# Fitting a minibinder to the sulfurtransferase TusA

The covered surface of the bacterial sulfurtransferase TusA consisted of a loop, the helix following it and part of another helix. It offered a patch of nonpolar side chains bordered by positively charged ones. A 94-residue minibinder lay across it, making contact through its first two helices.

Target sequence: MSVFDPAAPVYDLEVDASGLSCPLPILRAKKALAQIESGQVLRVITTDAKAERDFQAFAAQSGNALLAQVSQQGSVVHYLRRR

Starting binder: LSEEEMEEILEIVEEFRDDEEDFAEVLLFILRNMSSEKELERLFTFMRKNPNELSERVKRKFIREAKKKDRDKLSSGGIKYIEKFIRLFEKELQ

Computed backbone of the complex, before any changes:
């Protein structure tokens, strides 16, 4: 059950932003979104406590859809669909 | 932020220079998260390096966010750089 989340989207590109401080996770995610096509999904791994809210604000302001945020031990994984 | 982290941040910003919306978006996120005098000085220096490439729209967005920053979370040197940005861009928009 904790290993599988049927609500978690399939992704097309993954960015490991663990260990990075705000705003670097957002910047790396934005850079990676430019490498995928509209409708494709980016998976971003973060450990910074601010990241959950930062990705919510980023999605709201940028038009990229925040499909899910999945908490893991010590990290949060964000799924963004490119606009 | 470490010096290495700051270098990566500015390097990424440079990659978005030709897309006005993306450039403004990354600058605003950076501004929101910088509070030290050293960080704000580095951002100010970076933005002064190419002053004619910033649109009026980007300058207005930057001024709005700079005015919103919580002065209680900034050093006196940081406040000085934030205010230098505001005055510079307000003058350019006249």

The target's P23, L24, I26 and L27 formed the nonpolar patch, with F58 and Q61 to one side and R28, K30 and K31 along the charged border. All structures and outcomes here were computed rather than measured, and real binding may differ. Each candidate was made by mutating the best design so far and was compared with it.

## 1. F16D

In the binder's first helix, F16 rested against the target's K30 and K31. Replacing it with aspartate was predicted to impair binding severely, and the candidate could not be placed reliably on the target. An acid might seem a natural partner for lysine, but lysine also has a long hydrocarbon stem, which the ring probably covered far better.

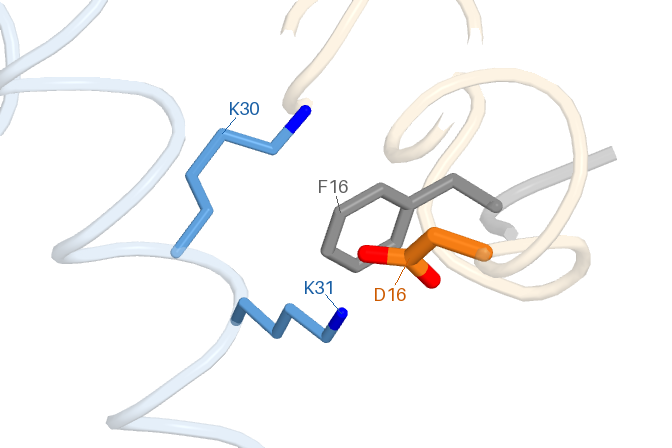
F16D beside the target's K30 and K31, with the old side chain in gray, the new one in orange and target residues in blue. Here and below, any dashes link polar atoms that lie close in one sampled model; the discussion ignores those that don't recur across predictions.

## 2. F16L and D22N

This candidate put leucine at binder position 16 and neutralized D22, a second-helix residue that formed a salt bridge with the target's K30. The pair was predicted to be harmful, and the binding geometry became uncertain. The missing charge, the missing ring or both could have been responsible.

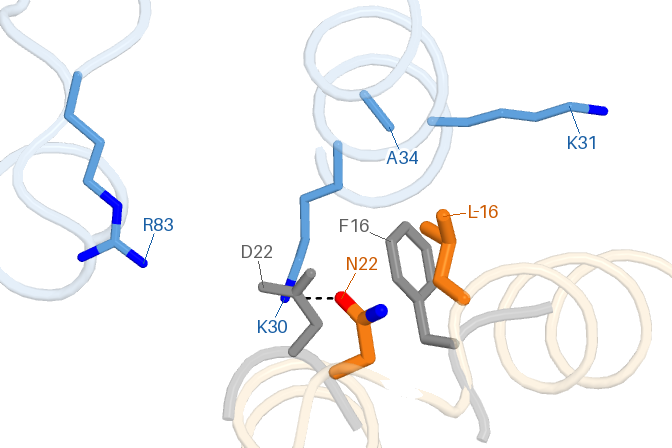
D22N and F16L with the target's K30, K31, A34 and R83.

## 3. I12A, E25D and F29L

The binder's I12, in the first helix, touched the target's L27. In the second helix, E25 paired with the target's K30 and F29 lay against its I26. Shrinking all three was predicted to impair binding.

A12 and D25 kept their partners, and L29 reached the target's P23, I26 and L27. The binder's N33 gained a hydrogen bond to the target's K50, while its I30 lost touch with L27. Smaller side chains may have fitted more loosely, but no single mutation could be blamed.

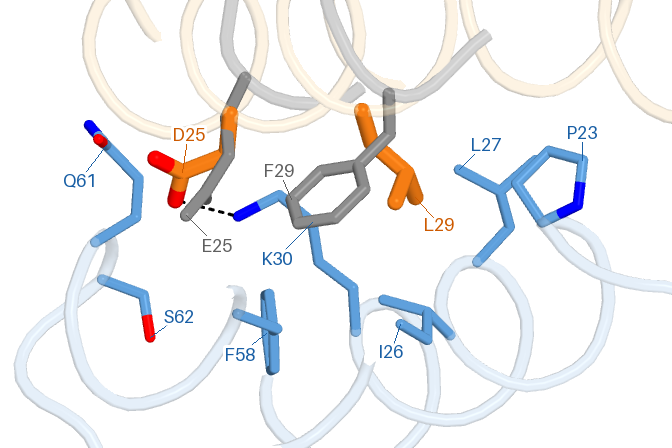
E25D and F29L near the target's P23, I26, L27, K30 and F58.

## 4. E5N and R32H

Near opposite edges of the site, the binder's E5 leaned on the target's L24 and its R32 hydrogen-bonded to the target's Q61. Together, the mutations were predicted to be harmful. N5 only grazed the target's S21 and L24, and H32 found no lasting partner, suggesting that the replacements lacked reach.

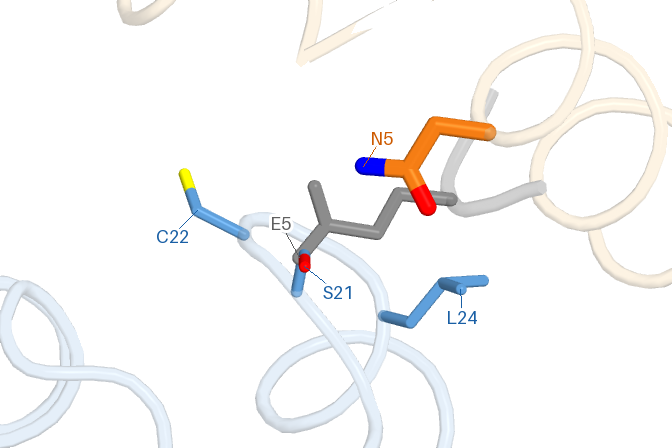
E5N near the target's S21, C22 and L24, with the old binder overlaid on the new pose.

## 5. V26Y and N33W

Large aromatics replaced two residues of the binder's second helix: V26, which sat against the target's L27 and K30, and N33, which touched its C22. Binding was predicted to be greatly impaired, and no dependable arrangement of the complex emerged. Crowding at either position was a plausible cause.

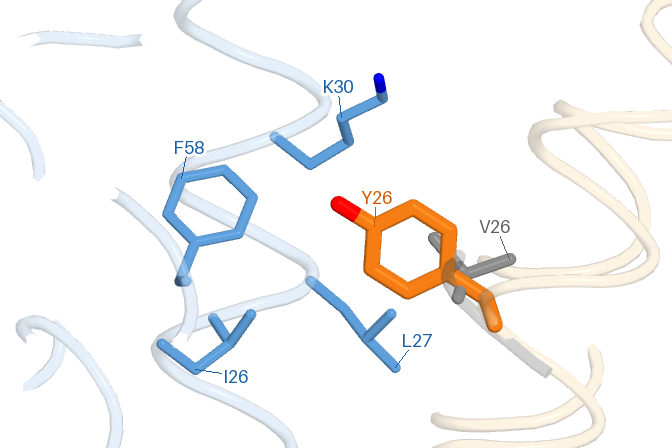
V26Y among the target's I26, L27, K30 and F58.

## 6. E8D

From the binder's first helix, E8 lay along the target's L24 and formed a salt bridge with its R28. Shortening it by one methylene group was predicted to be harmful and left the binder's placement in doubt. Since the charge was unchanged, glutamate's length was probably what let it serve both partners.

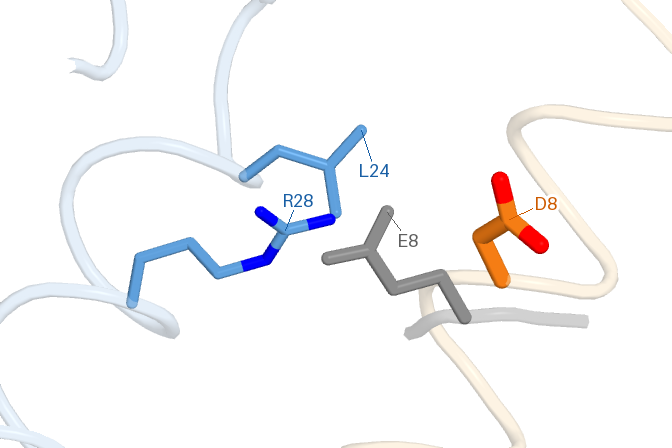
E8D beside the target's L24 and R28.

## 7. F29I

Here the binder's F29, which contacted the target's I26, became isoleucine with no other change. This was predicted to improve binding. I29 touched the target's I26, L27 and F58, although the binder's N33 left the target's C22. A compact, branched side chain apparently nested among these nonpolar residues better than a flat ring. The candidate became the best design so far.

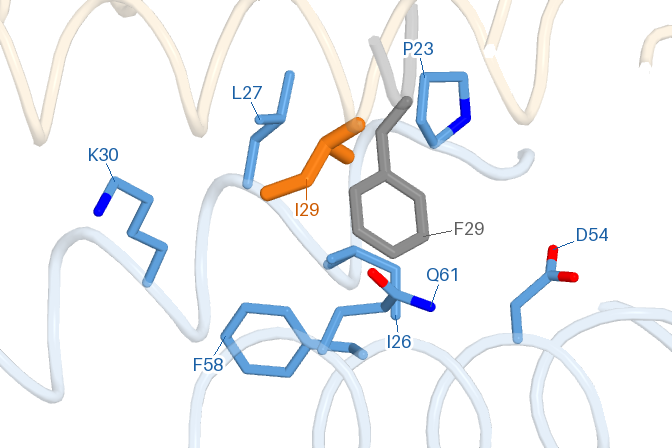
F29I with the target's I26, L27, F58 and neighboring residues.

## 8. I12L and I29H

The binder's I12, against the target's L27, became leucine, and its I29, against I26, L27 and F58, became histidine. The combination was predicted to be very harmful. L12 still met L27. H29 kept the target's I26 and hydrogen-bonded to its D54, but lost L27 and F58. A polar ring in this nonpolar spot was the likelier cause, though the mutations were not separated.

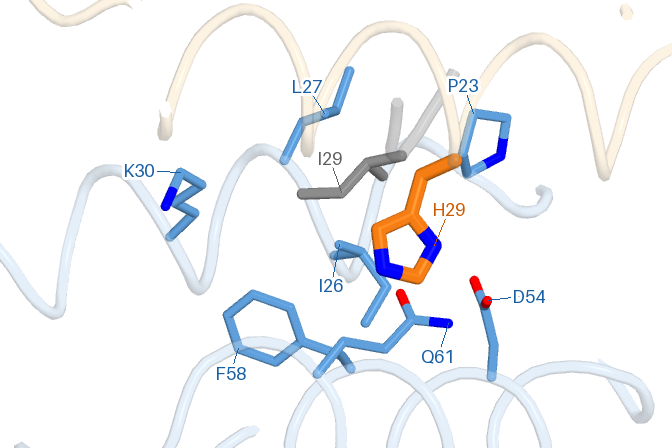
I29H near the target's I26, L27, D54 and F58.

## 9. V26P

Proline replaced the binder's V26, the second-helix residue against the target's L27 and K30. A large impairment of binding was predicted.

P26 retained only L27. Although the binder's I29 gained the target's P23, its L1, E15 and E25 stopped packing against the target's S21, K31 and K30, respectively. Proline cannot donate a backbone hydrogen bond and may have distorted the helix, which would account for such scattered losses.

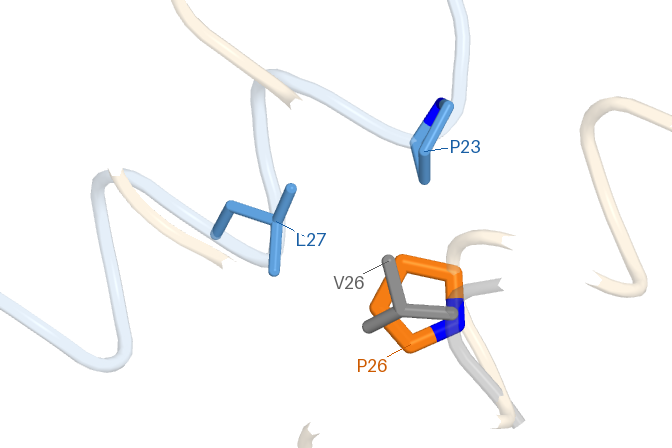
V26P with the target's P23 and L27, the old binder being superimposed on the new pose.

## 10. F16E, E25W and N33R

The binder's F16 covered the target's K30 and K31, its E25 paired with K30, and its N33 now touched the target's P23. Changing all three was predicted to impair binding heavily, and the model settled on no trustworthy complex. Losing both the ring and the acid around K30 probably contributed, but the individual effects were unresolved.

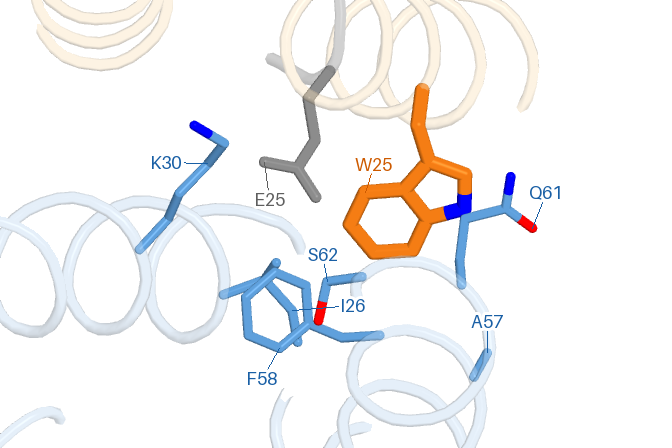
E25W near the target's I26, K30, F58, Q61 and S62.

## 11. F16W, I29V and R32H

This candidate enlarged the binder's ring over the target's K30 and K31, trimmed the isoleucine against its I26, L27 and F58, and replaced the arginine bonded to its Q61. The set was predicted to be strongly harmful.

W16 kept both lysines, but V29 reached only I26, and H32 bonded to the target's D54 instead. The binder's N33 regained the target's C22, while its L1 and E25 no longer packed against S21 and K30. Underfilling at position 29 may have let the binder shift, though any of the mutations could have contributed.

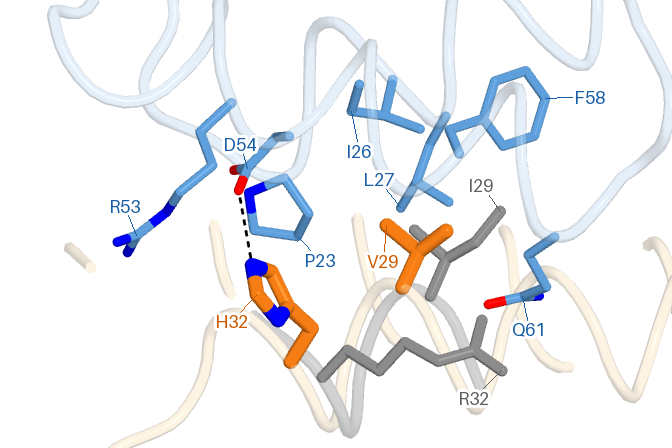
I29V and R32H with the target's I26, L27, D54, F58 and Q61.

## 12. F16I

The binder's F16, over the target's K30 and K31, was changed to isoleucine alone. The swap was predicted to impair binding. I16 made no persistent contact, and the neighboring E15 stopped packing against K31. Nonpolar character was apparently insufficient without the ring's reach and breadth.

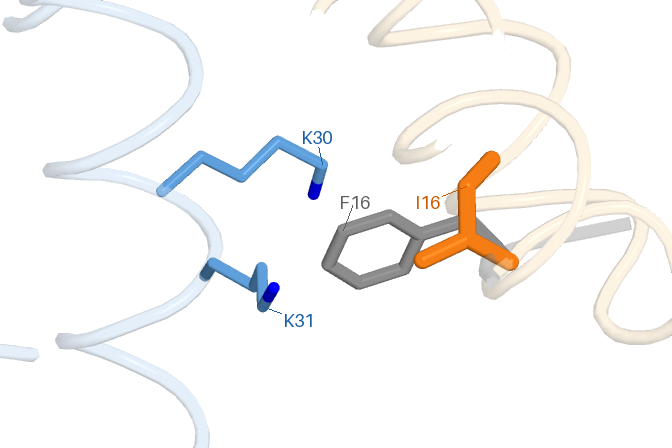
F16I beside the target's K30 and K31.

## 13. V26D

An acid took the place of the binder's V26, next to the target's L27 and K30. The mutation was predicted to be harmful.

D26 kept both neighbors and formed a salt bridge with K30, while the binder's I12, F16 and I29 picked up the target's K31, A34 and P23, respectively. However, the binder's E25 lost K30 altogether, and its E15 no longer packed against K31. The new salt bridge seemed merely to displace an old one, while putting a charge beside a leucine.

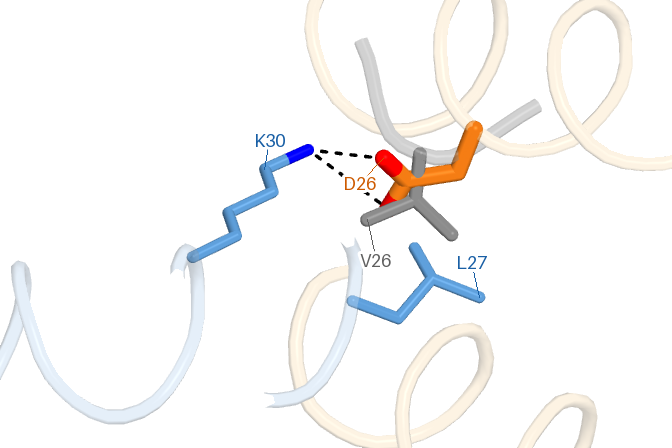
V26D with the target's L27 and K30.

## 14. I9S and L28I

In the binder's first helix, I9 touched the target's P23, L24 and L27, whereas L28, in its second helix, had no regular target contact. Mutating both was predicted to be helpful.

S9 only brushed L24 and L27, and I28 remained out of contact, but the binder's I12 extended its packing to the target's R28 and K31. Less bulk at position 9 may have let the helix settle differently, though the contacts did not establish this. Both mutations were carried forward.

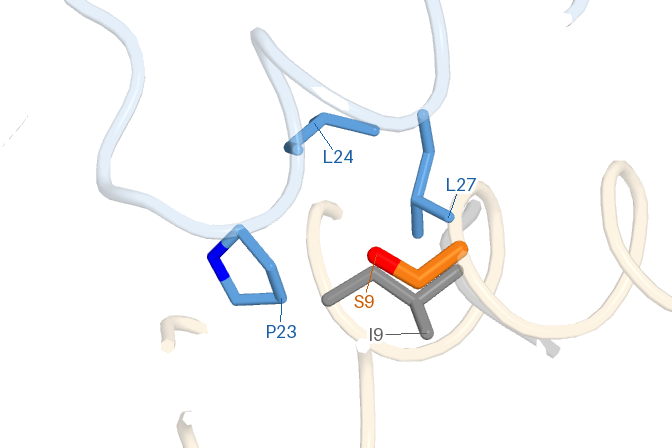
I9S facing the target's P23, L24 and L27.

## 15. V13I

V13, in the binder's first helix, had no stable contact with the target. Adding a carbon to it was predicted to impair binding. I13 also stayed clear of the target, but the adjacent I12 lost the target's K31. The extra bulk may have acted indirectly, through the binder's own packing.

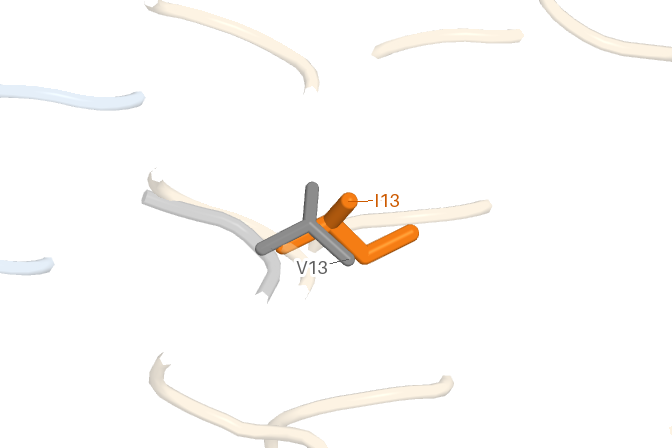
V13I in the binder, with no target residue near enough to be drawn.

## 16. N33G, M34F and F85A

The binder's N33 ended its second helix against the target's P23. Neither M34, in the following loop, nor F85, in the fifth helix, touched the target consistently. The three mutations together were predicted to improve binding.

G33 scarcely met P23, F34 now lay against it, and A85 made no lasting contact. Aromatic rings stack well on proline, and glycine may have made room, but no mutation was tested alone. All three entered the best design so far.

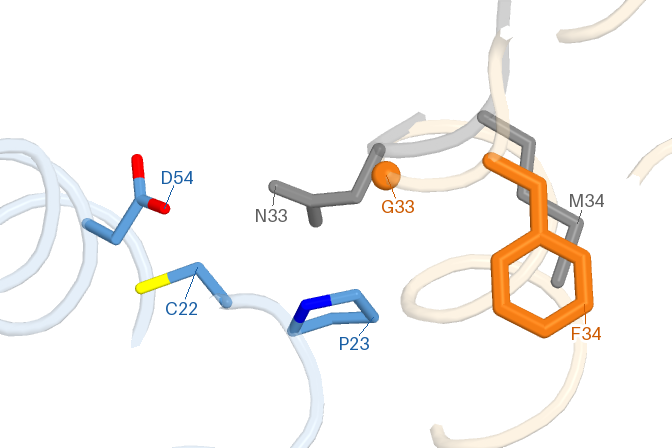
N33G and M34F near the target's C22, P23 and D54.

## 17. E25D

The binder's E25, which both packed against the target's K30 and formed a salt bridge with it, was shortened on its own. This was predicted to be harmful. D25 kept the salt bridge but lost the packing. Aspartate had kept both in candidate 3, which also fared worse, so its shorter arm probably gave a less dependable fit.

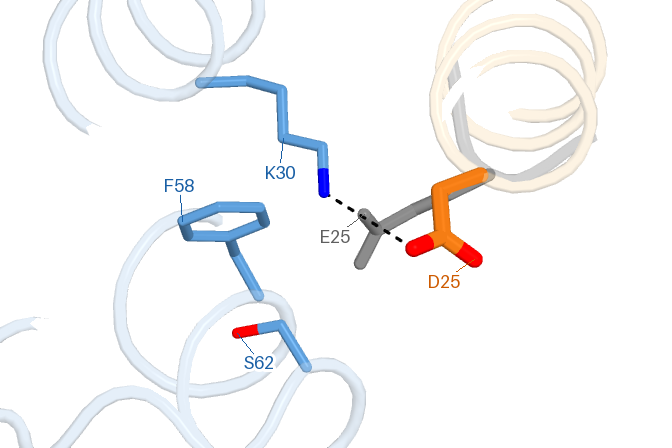
E25D with the target's K30, F58 and S62.

## What TusA wants from a binder

The best design overall was candidate 16, which carried I9S, L28I, F29I, N33G, M34F and F85A. It was predicted to bind far better than the starting design, with a confidently modelled interface.

Final binder: LSEEEMEESLEIVEEFRDDEEDFAEVLIIILRGFSSEKELERLFTFMRKNPNELSERVKRKFIREAKKKDRDKLSSGGIKYIEKAIRLFEKELQ

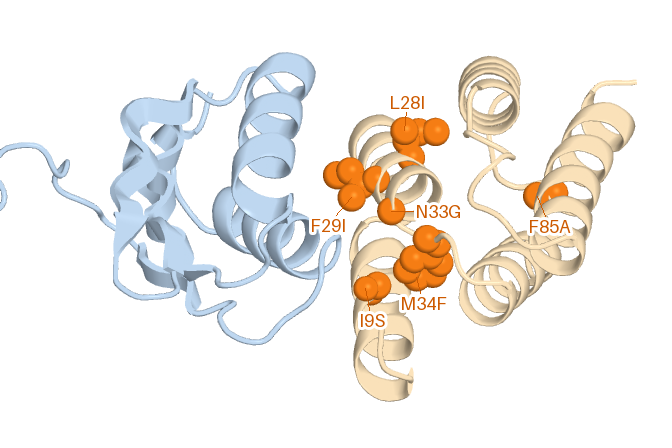
The final complex, with the target in pale blue, the binder in pale orange and side chains that differ from the start as orange spheres.

At the center, the predictions favored compact, branched nonpolar side chains. The binder's I12, V26, I29 and I30 surrounded the target's L27, with I29 also reaching I26 and F58. Isoleucine at position 29 was the only gain traced to a single mutation.

Along the charged border, they favored covering the target's side chains as well as pairing with their charges. The binder's F16 lay over K30, K31 and A34, while its E8 paired with R28, E15 with K31, and D22 and E25 with K30. At the edges, the binder's R32 bonded to Q61, and its E5 touched L20 and L24 and bonded to the backbone of S21. Small residues at binder positions 9 and 33 and a ring at 34, against the target's P23, were favored only as parts of combinations.

The predictions argued against replacing the binder's F16, shortening its E8 or E25, putting proline or a charge at position 26, and enlarging V13. Less directly, they disfavored a bulky ring at 26 and a polar or undersized side chain at 29.